Client: The target is a bacterial integrating conjugative element protein of the TIGR03757 family.

Target sequence: MVRNSTAETMYRPALLFFLTTAIFPALLHAGSTQVPMPAQIEAFTNSRYPITNATKINVPIQIHDLDAPARLEEKLSASLSSDPKQAKTVAPKHLETLGADRLAEMVNQAYEGTTQAINHELVKIPAVVFDNGTSVIYGITDIDDAVARYQAWRQSEVQ

Starting minibinder: MEEKEFKKNNRLYYGEDNQVDLKFDFKKMEKFLKILKEELGKESFKDIEKAFDEYKKKGYKKYYK

Computed backbone of the complex, before any changes:
């Protein structure tokens, strides 16, 4: 049994019943219900700094790959540079069949991370942005670690 | 009175992992978007262009305010 938890859990059920239900706020404080969570998370990175531990968090998270515009440009430029003698290939037809609305959507999606990074005034990557810009962490790609630091910051604000 | 820079920096944390300055090649990006606007229409990328304009006016800021 550890510290306070050891003391309370080692106590008999009768004591636990009274202490747990009446006035044992120290045990209730130990039960992480008081630890603040971010309302939302945006992570900004590229292929060189993979984001980890993002899939099990119960908080809305969006991961932005800031290389997405360059990848889209490379993909589209290869299609646009087709030789007139090769204009009859199937690949150029697929680009034409996407339609203007779908292509515009692809471009806007590819630049969403860039737009958000500018709107948040970010200066470095990797970056984790909490609560639509309320706080920012640079140089951490493990979302569990980033959230722990956010929580520590929020708890220090309460002092 | 102490300067309040520390409280502003409490919203900004630097981790121990590798990090690099964020730099955008706006000339290349704007050139690419100009080509696409000629095909897709002027209004297609309004939010992107607004962000670029704001960045050019303000420049980079190293920290939140």
């Amino acid at each position: 049994m550890v510290r306070n938890s050891t003391a309370e859990t080692m106590y008999r059920p009768a004591l636990l019943f009274f202490l747990t239900t009446a006035i044992f706020p120290a045990l209730l404080h130990a039960g992480s219900t008081q630890v603040p969570m971010p309302a939302q998370i945006e992570a900004f990175t590229n292929s060189r700094y993979p984001i980890t531990n993002a899939t099990k968090i119960n908080v809305p998270i969006q991961i932005h790959d800031l290389d997405a515009p360059a990848r889209l440009e490379e993909k589209l430029s290869a299609s646009l540079s087709s030789d007139p003698k090769q204009a009859k290939t199937v690949a150029p037809k697929h680009l034409e069949t996407l339609g203007a609305d779908r292509l515009a959507e692809m471009v806007n999606q590819a630049y969403e991370g860039t737009t958000q990074a500018i709107n948040h005034e970010l200066v470095k990557i990797p970056a984790v942005v909490f609560d639509n810009g309320t706080s920012v962490i640079y140089g951490i790609t493990d979302i569990d670690d980033a959230v722990a630091r956010y929580q520590a910051w929020r708890q220090s604000e309460v002092q | 009175m102490e300067e309040k820079e520390f409280k502003k920096n409490n919203r900004l944390y630097y981790g121990e992992d590798n990090q690099v300055d964020l730099k955008f090649d706006f000339k290349k990006m704007e050139k690419f978007l100009k080509i696409l606007k000629e095909e897709l229409g002027k209004e297609s990328f309004k939010d992107i262009e607004k962000a670029f304009d704001e960045y050019k006016k303000k420049g980079y800021k190293k920290y939140y305010k």

Consultant: Every structure and outcome here is a computed prediction, not a laboratory measurement.

Client: Does the Leu22Tyr mutant retain, exceed or fall short of the starting design's predicted binding?

Consultant: It falls short, so the start remains the incumbent. The binder's loop residue Leu22 nestles against target Leu66, Leu122, Val123 and Lys124. Tyrosine keeps the backbone hydrogen bond to Val123, reaches Ile125 and bonds to the Leu66 backbone, but stops packing against Leu122 and Val123. Its hydroxyl may hold the ring out of the best position.

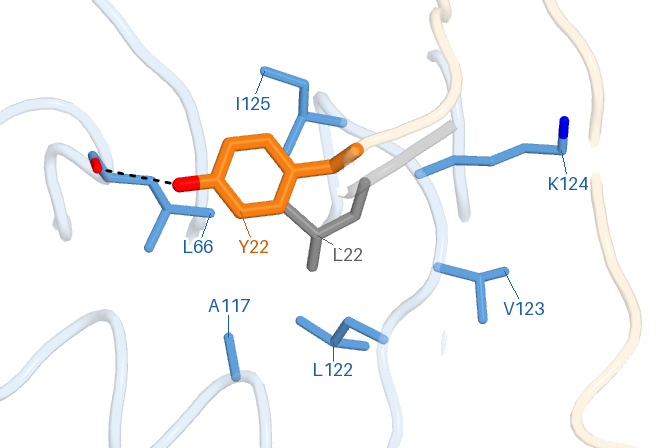
Leu22Tyr near target Leu66 and Leu122 to Ile125, with the old side chain gray, the new one orange and target residues blue. Dashes in these pictures mark polar contacts in a single prediction; only those that persist from model to model count as bonds in the text.

Client: Does Leu12Phe/Phe32Leu/Glu39Ala cost us any binding?

Consultant: No, predicted binding holds, and the incumbent stays. On a binder strand, Phe12 rests against target Val136 and Tyr138, which leucine only grazed. In the first helix, Leu32 gives up target Leu76 and Tyr111, while Ala39 adds little. Gain and loss may cancel.

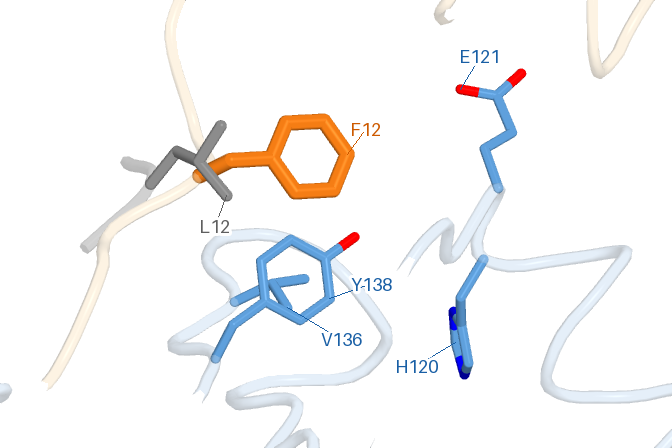
Leu12Phe beside target Val136 and Tyr138.

Client: Is Leu22Phe/Phe24Gln/Lys28Leu a stronger binder, a weaker one or no different?

Consultant: Weaker, by prediction. The binder's Phe22 still packs well but lacks the backbone bond to target Val123. Polar Gln24 abandons the ring's contact with target Thr114 and Ile118, and Leu28 leaves target Glu73. Any of these could contribute.

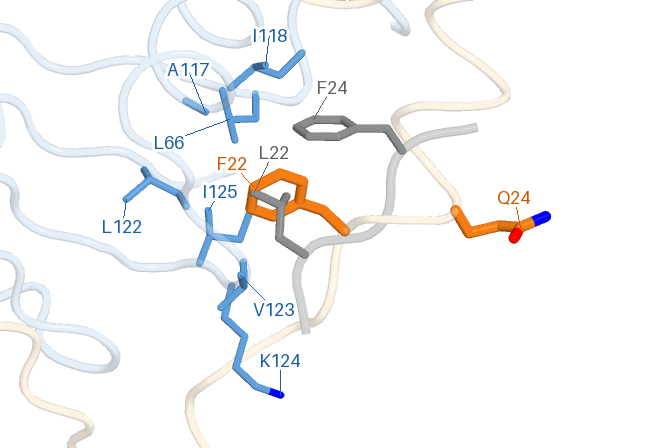
Leu22Phe/Phe24Gln with target Leu66, Ile118 and Leu122 to Ile125.

Client: Does Leu22Ser/Leu33Asp/Leu36Gln improve binding, or is it a liability?

Consultant: It's a large predicted liability, and no reliable bound arrangement emerges. Binder Leu22 filled the patch around target Leu66, while Leu33 and Leu36 in the first helix met target Tyr111 and Val107. Polar replacements probably strip away too much hydrophobic surface, and may also unsettle the fold.

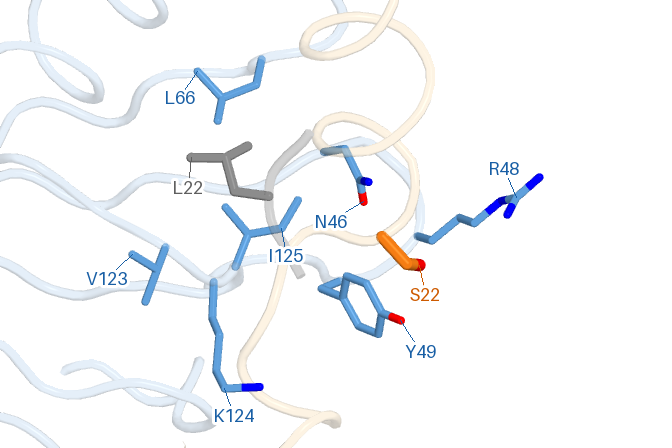
Leu22Ser laid onto the earlier design's pose, near target Leu66, Val123 and Ile125.

Client: How does Leu22Phe/Phe45Ile/Glu54Leu measure up to the incumbent?

Consultant: It retains the predicted binding without displacing the incumbent. Here binder Phe22 keeps all of leucine's contacts and adds target Ala117 and Ile125. Ile45 loosens the hold on target Ala104 and Val107, and Leu54 only brushes the target. Phenylalanine seems acceptable at 22, which casts suspicion on its earlier companions, Phe24Gln and Lys28Leu.

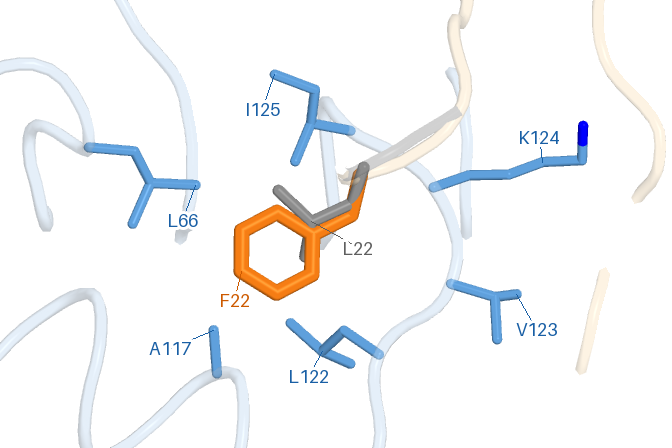
Leu22Phe among target Leu66, Ala117 and Leu122 to Ile125.

Client: Is there a price for Phe45Leu?

Consultant: None is predicted, and the incumbent stands. In the loop between the binder's helices, leucine loses target Ala104 but keeps Val107, which binder Ile48 now touches too. An aromatic ring appears optional here.

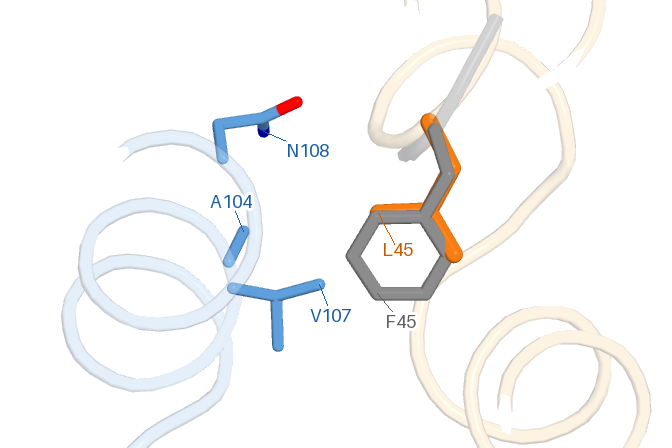
Phe45Leu beside target Ala104, Val107 and Asn108.

Client: Sort Leu40Gln/Phe45Val/Tyr64Leu: stronger, weaker or unchanged?

Consultant: A much weaker predicted binder. Binder Leu40 lay against target Ala100, Leu103 and Ala104, whereas glutamine merely skims Leu103. Val45 loses steady contact, and position 64 has none either way. Binder Leu36 and Ser44 also let go of target Val107 and Asn108, suggesting that this end of the interface needs sizeable hydrophobic side chains.

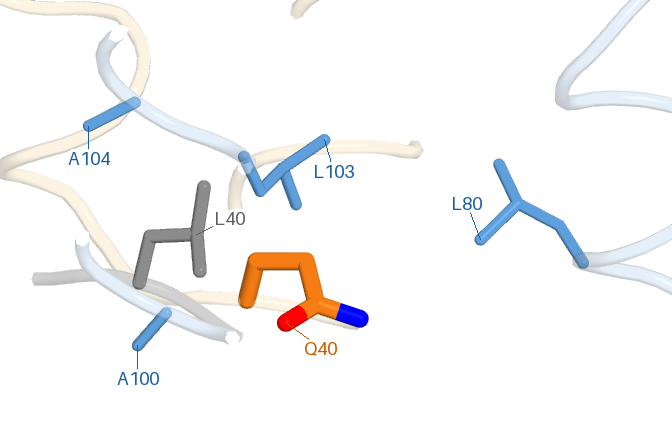
Leu40Gln near target Leu80, Ala100, Leu103 and Ala104.

Client: Is Leu33Phe/Glu54Lys/Tyr64Gln an improvement or a liability?

Consultant: Neither; it's predicted to be neutral, so the incumbent stays. In the binder's second helix, Lys54 bonds to the backbone of target Asn119 and forms a salt bridge with Glu121, where glutamate had no lasting contact. However, binder Phe33 meets target Tyr111 more loosely than leucine did, and Phe52 leaves target Ile118. Gln64 makes no contact.

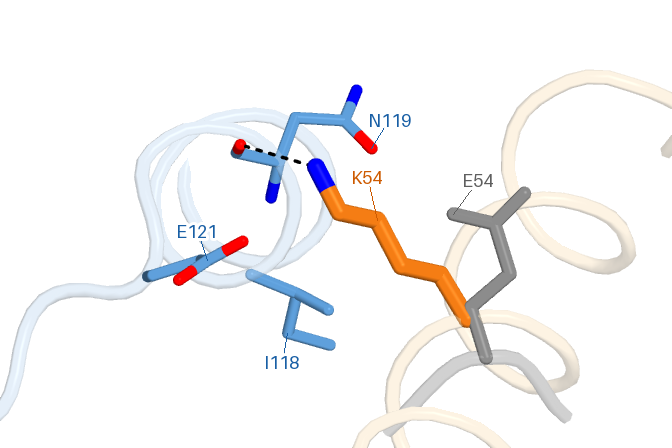
Glu54Lys beside target Ile118, Asn119 and Glu121.

Client: Does Tyr14Leu/Phe32Arg/Lys62Leu match, beat or trail the incumbent?

Consultant: It matches it in the prediction and isn't adopted. The binder's strand residue 14 goes from grazing target Tyr138 to pairing with its backbone and touching Gly139, Ile140 and Arg149. Binder Arg32 trades packing against target Leu76 and Tyr111 for a salt bridge with Glu73, and Leu62 reaches target Glu121. The new contacts may offset the lost ones.

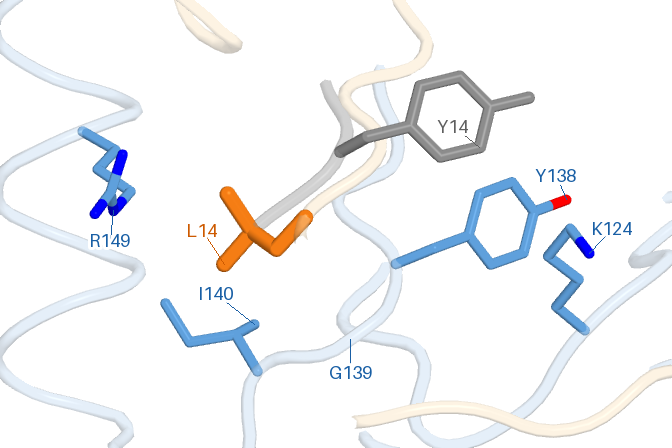
Tyr14Leu near target Tyr138 to Ile140 and Arg149.

Client: Do we give up anything with Glu16Lys?

Consultant: No, modelled binding holds, leaving the incumbent in place. Neither side chain at this binder loop position engages the target consistently, which may be why reversing the charge matters little.

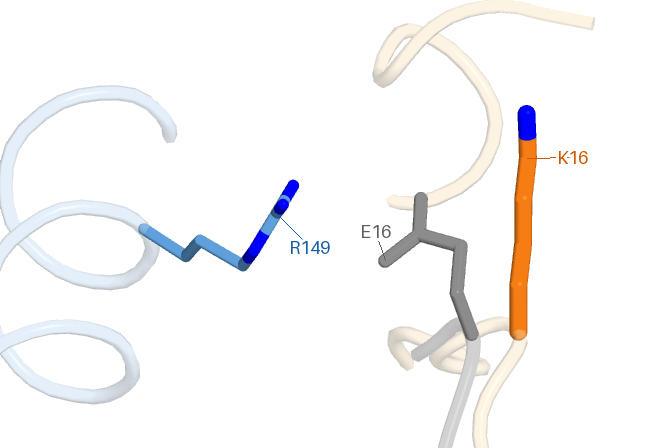
Glu16Lys with target Arg149.

Client: Which bin takes Leu33Thr: stronger, weaker or no change?

Consultant: Weaker, as computed. Threonine still touches target Tyr111, so the contacts offer little explanation, though binder Phe45 loses target Ala104. Being smaller, more polar and less suited to a helix, threonine may support the binder's first helix poorly.

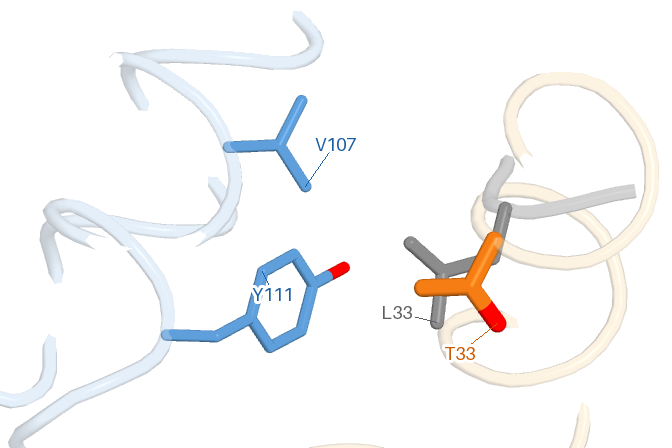
Leu33Thr beside target Val107 and Tyr111.

Client: Does Leu12Gln help or hurt?

Consultant: Neither, by prediction, and the incumbent stays. Like leucine, the binder's glutamine only brushes target Val136 and Tyr138, so there seems to be little hydrophobic contact to lose.

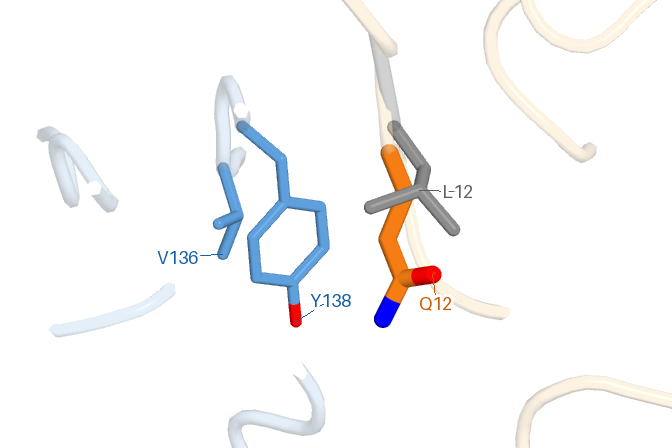
Leu12Gln beside target Val136 and Tyr138.

Client: Where does Tyr64Leu alone stand against the incumbent?

Consultant: It retains the predicted binding and isn't carried forward. Near the binder's C-terminus, neither residue holds onto the target. That points to Leu40Gln, Phe45Val or both as the source of the earlier large loss.

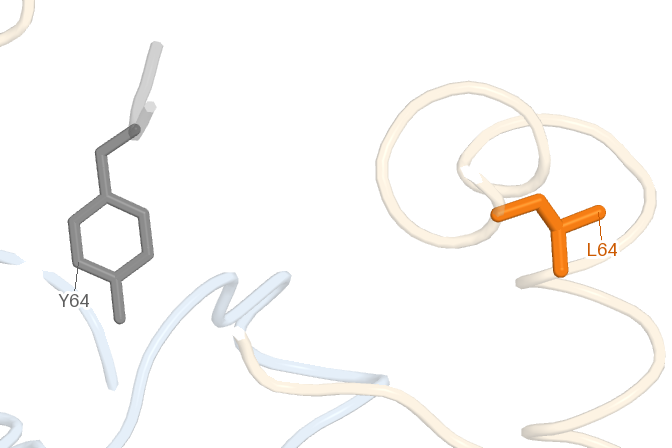
Tyr64Leu, with the old binder laid onto the new pose and no target residue close enough to draw.

Client: Does Glu16Tyr/Lys28Tyr/Phe32Ile cost us anything?

Consultant: Yes, predicted binding is lost, and the binder shifts on the target. Its Ile32 touches target Ala91 instead of Glu73, Leu76 and Tyr111, and its Leu33 also leaves Tyr111. Tyr28 stays against target Glu73 without lysine's charge, while Tyr16 makes only glancing contacts. The first helix's altered seating is a plausible cause.

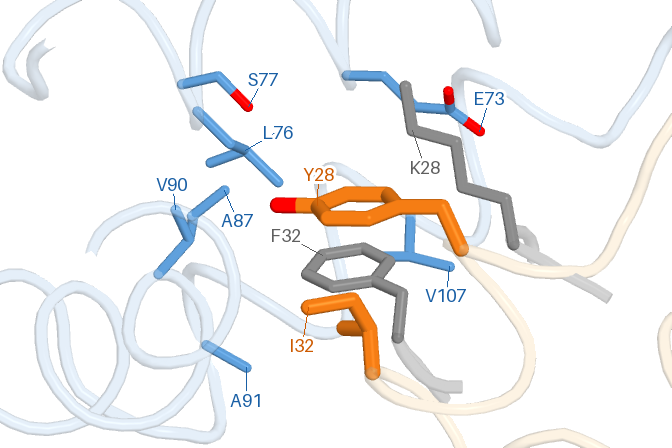
Lys28Tyr/Phe32Ile near target Glu73, Leu76 and Ala91, with the old binder laid onto the new pose.

Client: Is Lys28Leu by itself stronger, weaker or the same?

Consultant: A weaker predicted binder. Leucine still lies against target Glu73, so the missing positive charge is the likelier cause. The binder's lysine may attract that glutamate even without a steady salt bridge, which fits both earlier mutants that replaced it.

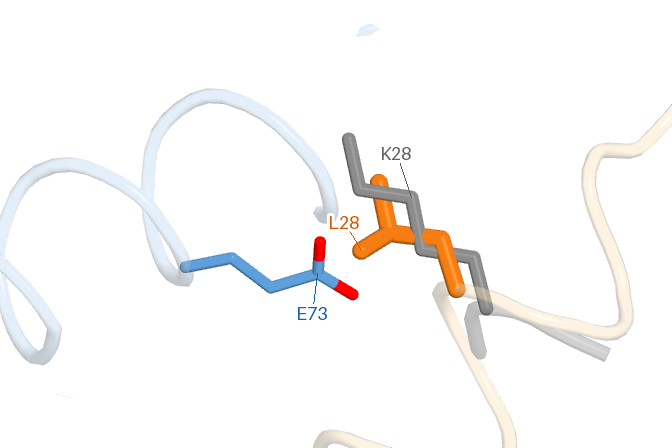
Lys28Leu beside target Glu73.

Client: Is Phe32Ile/Ser44Glu/Ile48Leu an asset or a liability?

Consultant: A predicted liability. Binder Ile32 again leaves phenylalanine's partners, this time for target Leu80. Glu44 keeps the backbone bond to target Asn108 but brings a negative charge near Asp101, and Leu48 keeps target Tyr111 but loses Asn108. Since leucine and arginine seemed tolerated at 32, isoleucine's branching near the backbone may be awkward, though no mutant isolates it.

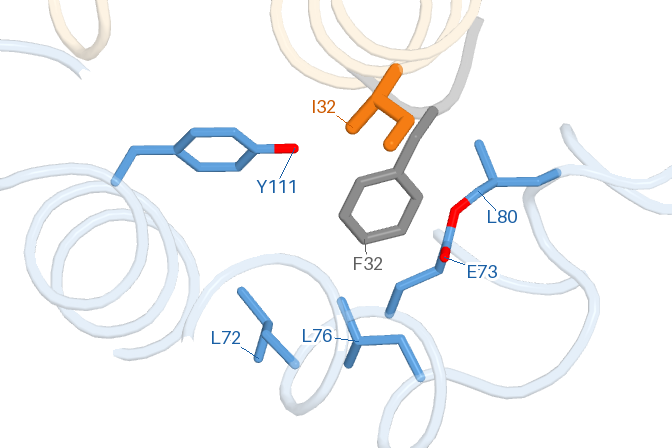
Phe32Ile near target Glu73, Leu76, Leu80 and Tyr111.

Client: Does Glu54Lys alone retain, exceed or fall short of the incumbent's binding?

Consultant: It exceeds it in the prediction and becomes the incumbent. Where glutamate made no steady contact, the binder's lysine bonds to the backbone of target Asn119. A positive charge probably also suits nearby target Glu121, although no salt bridge appears this time. Its earlier companions, Leu33Phe and Tyr64Gln, may have masked the benefit.

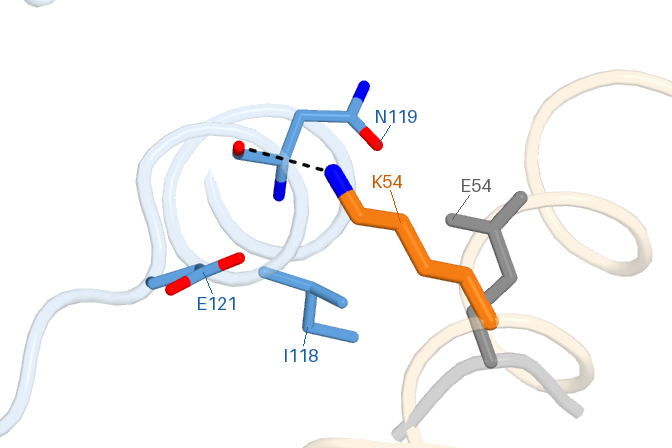
Glu54Lys with target Ile118, Asn119 and Glu121.

Client: On top of that, does Phe6Ala/Leu12Met/Ile48Val cost any binding?

Consultant: Yes, predicted binding drops, so we keep Glu54Lys alone. In this incumbent, the binder's strand residue Phe6 rests against target Trp153, while Leu12 pairs with the backbone of target Val136 and touches Ile137. Ala6 and Met12 lose those contacts, and the shorter Val48 loses target Asn108. The blame can't be apportioned.

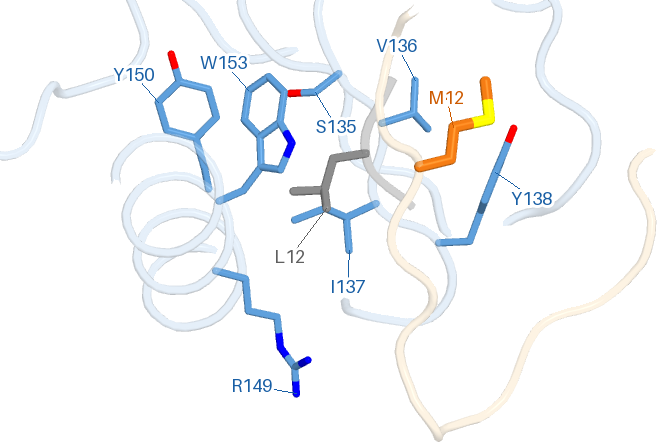
Leu12Met near target Ser135 to Tyr138 and Trp153.

Client: Sort Glu2Trp/Leu12His/Phe52Met: stronger, weaker or unchanged?

Consultant: A stronger predicted binder, and the new incumbent. Binder His12 pairs with the backbone of target Thr134 and Val136, hydrogen-bonds to Ser135 and packs against Trp153. Binder Tyr14 joins the pairing at Val136. Trp2 makes no lasting contact, Met52 loses target Tyr111 and only grazes Ile118, and Lys54's bond to target Asn119 disappears. Better strand pairing is the likeliest explanation, but the histidine isn't tested alone.

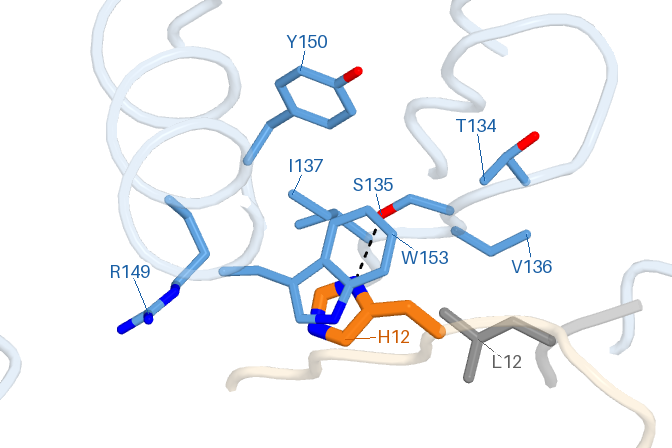
Leu12His beside target Thr134 to Ile137 and Trp153.

Client: Which design is best overall?

Consultant: That one, which carries Glu2Trp/Leu12His/Phe52Met/Glu54Lys. It is predicted to bind far better than the start, with a confidently modelled interface.

Final sequence: MWEKEFKKNNRHYYGEDNQVDLKFDFKKMEKFLKILKEELGKESFKDIEKAMDKYKKKGYKKYYK

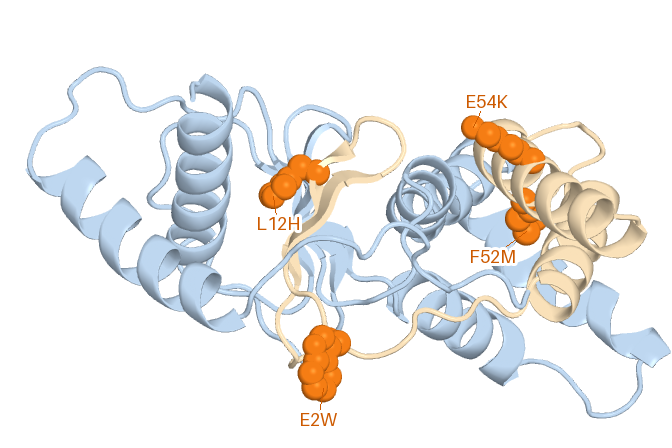
The final complex, target pale blue and binder pale orange, with side chains that differ from the start as orange spheres.

Client: What does this target want from a binder?

Consultant: The predictions favor a broad hydrophobic face, extended by backbone pairing. Binder Leu22, or possibly phenylalanine, fills the patch around target Leu66 and Val123, while Phe24 and Phe26 cover Ile118. Binder Met29, Phe32, Leu33 and Ile48 gather around target Tyr111. Leu36, Leu40 and phenylalanine or leucine at 45 cover the target helix from Ala100 to Val107.

Binder residues 12 to 16 pair along target Thr134 to Tyr138, with histidine at 12 offering both a ring and a hydrogen-bonding group. Lysine is favored at 28 and 54, near target Glu73 and Glu121.

The predictions argue against Tyr22, Thr33 and removing the charge at 28. Less certainly, because these changes come in groups, they disfavor polar residues at 22, 24, 36 and 40, isoleucine at 32, small side chains at 6, 45 and 48, and a negative charge at 44 beside target Asp101.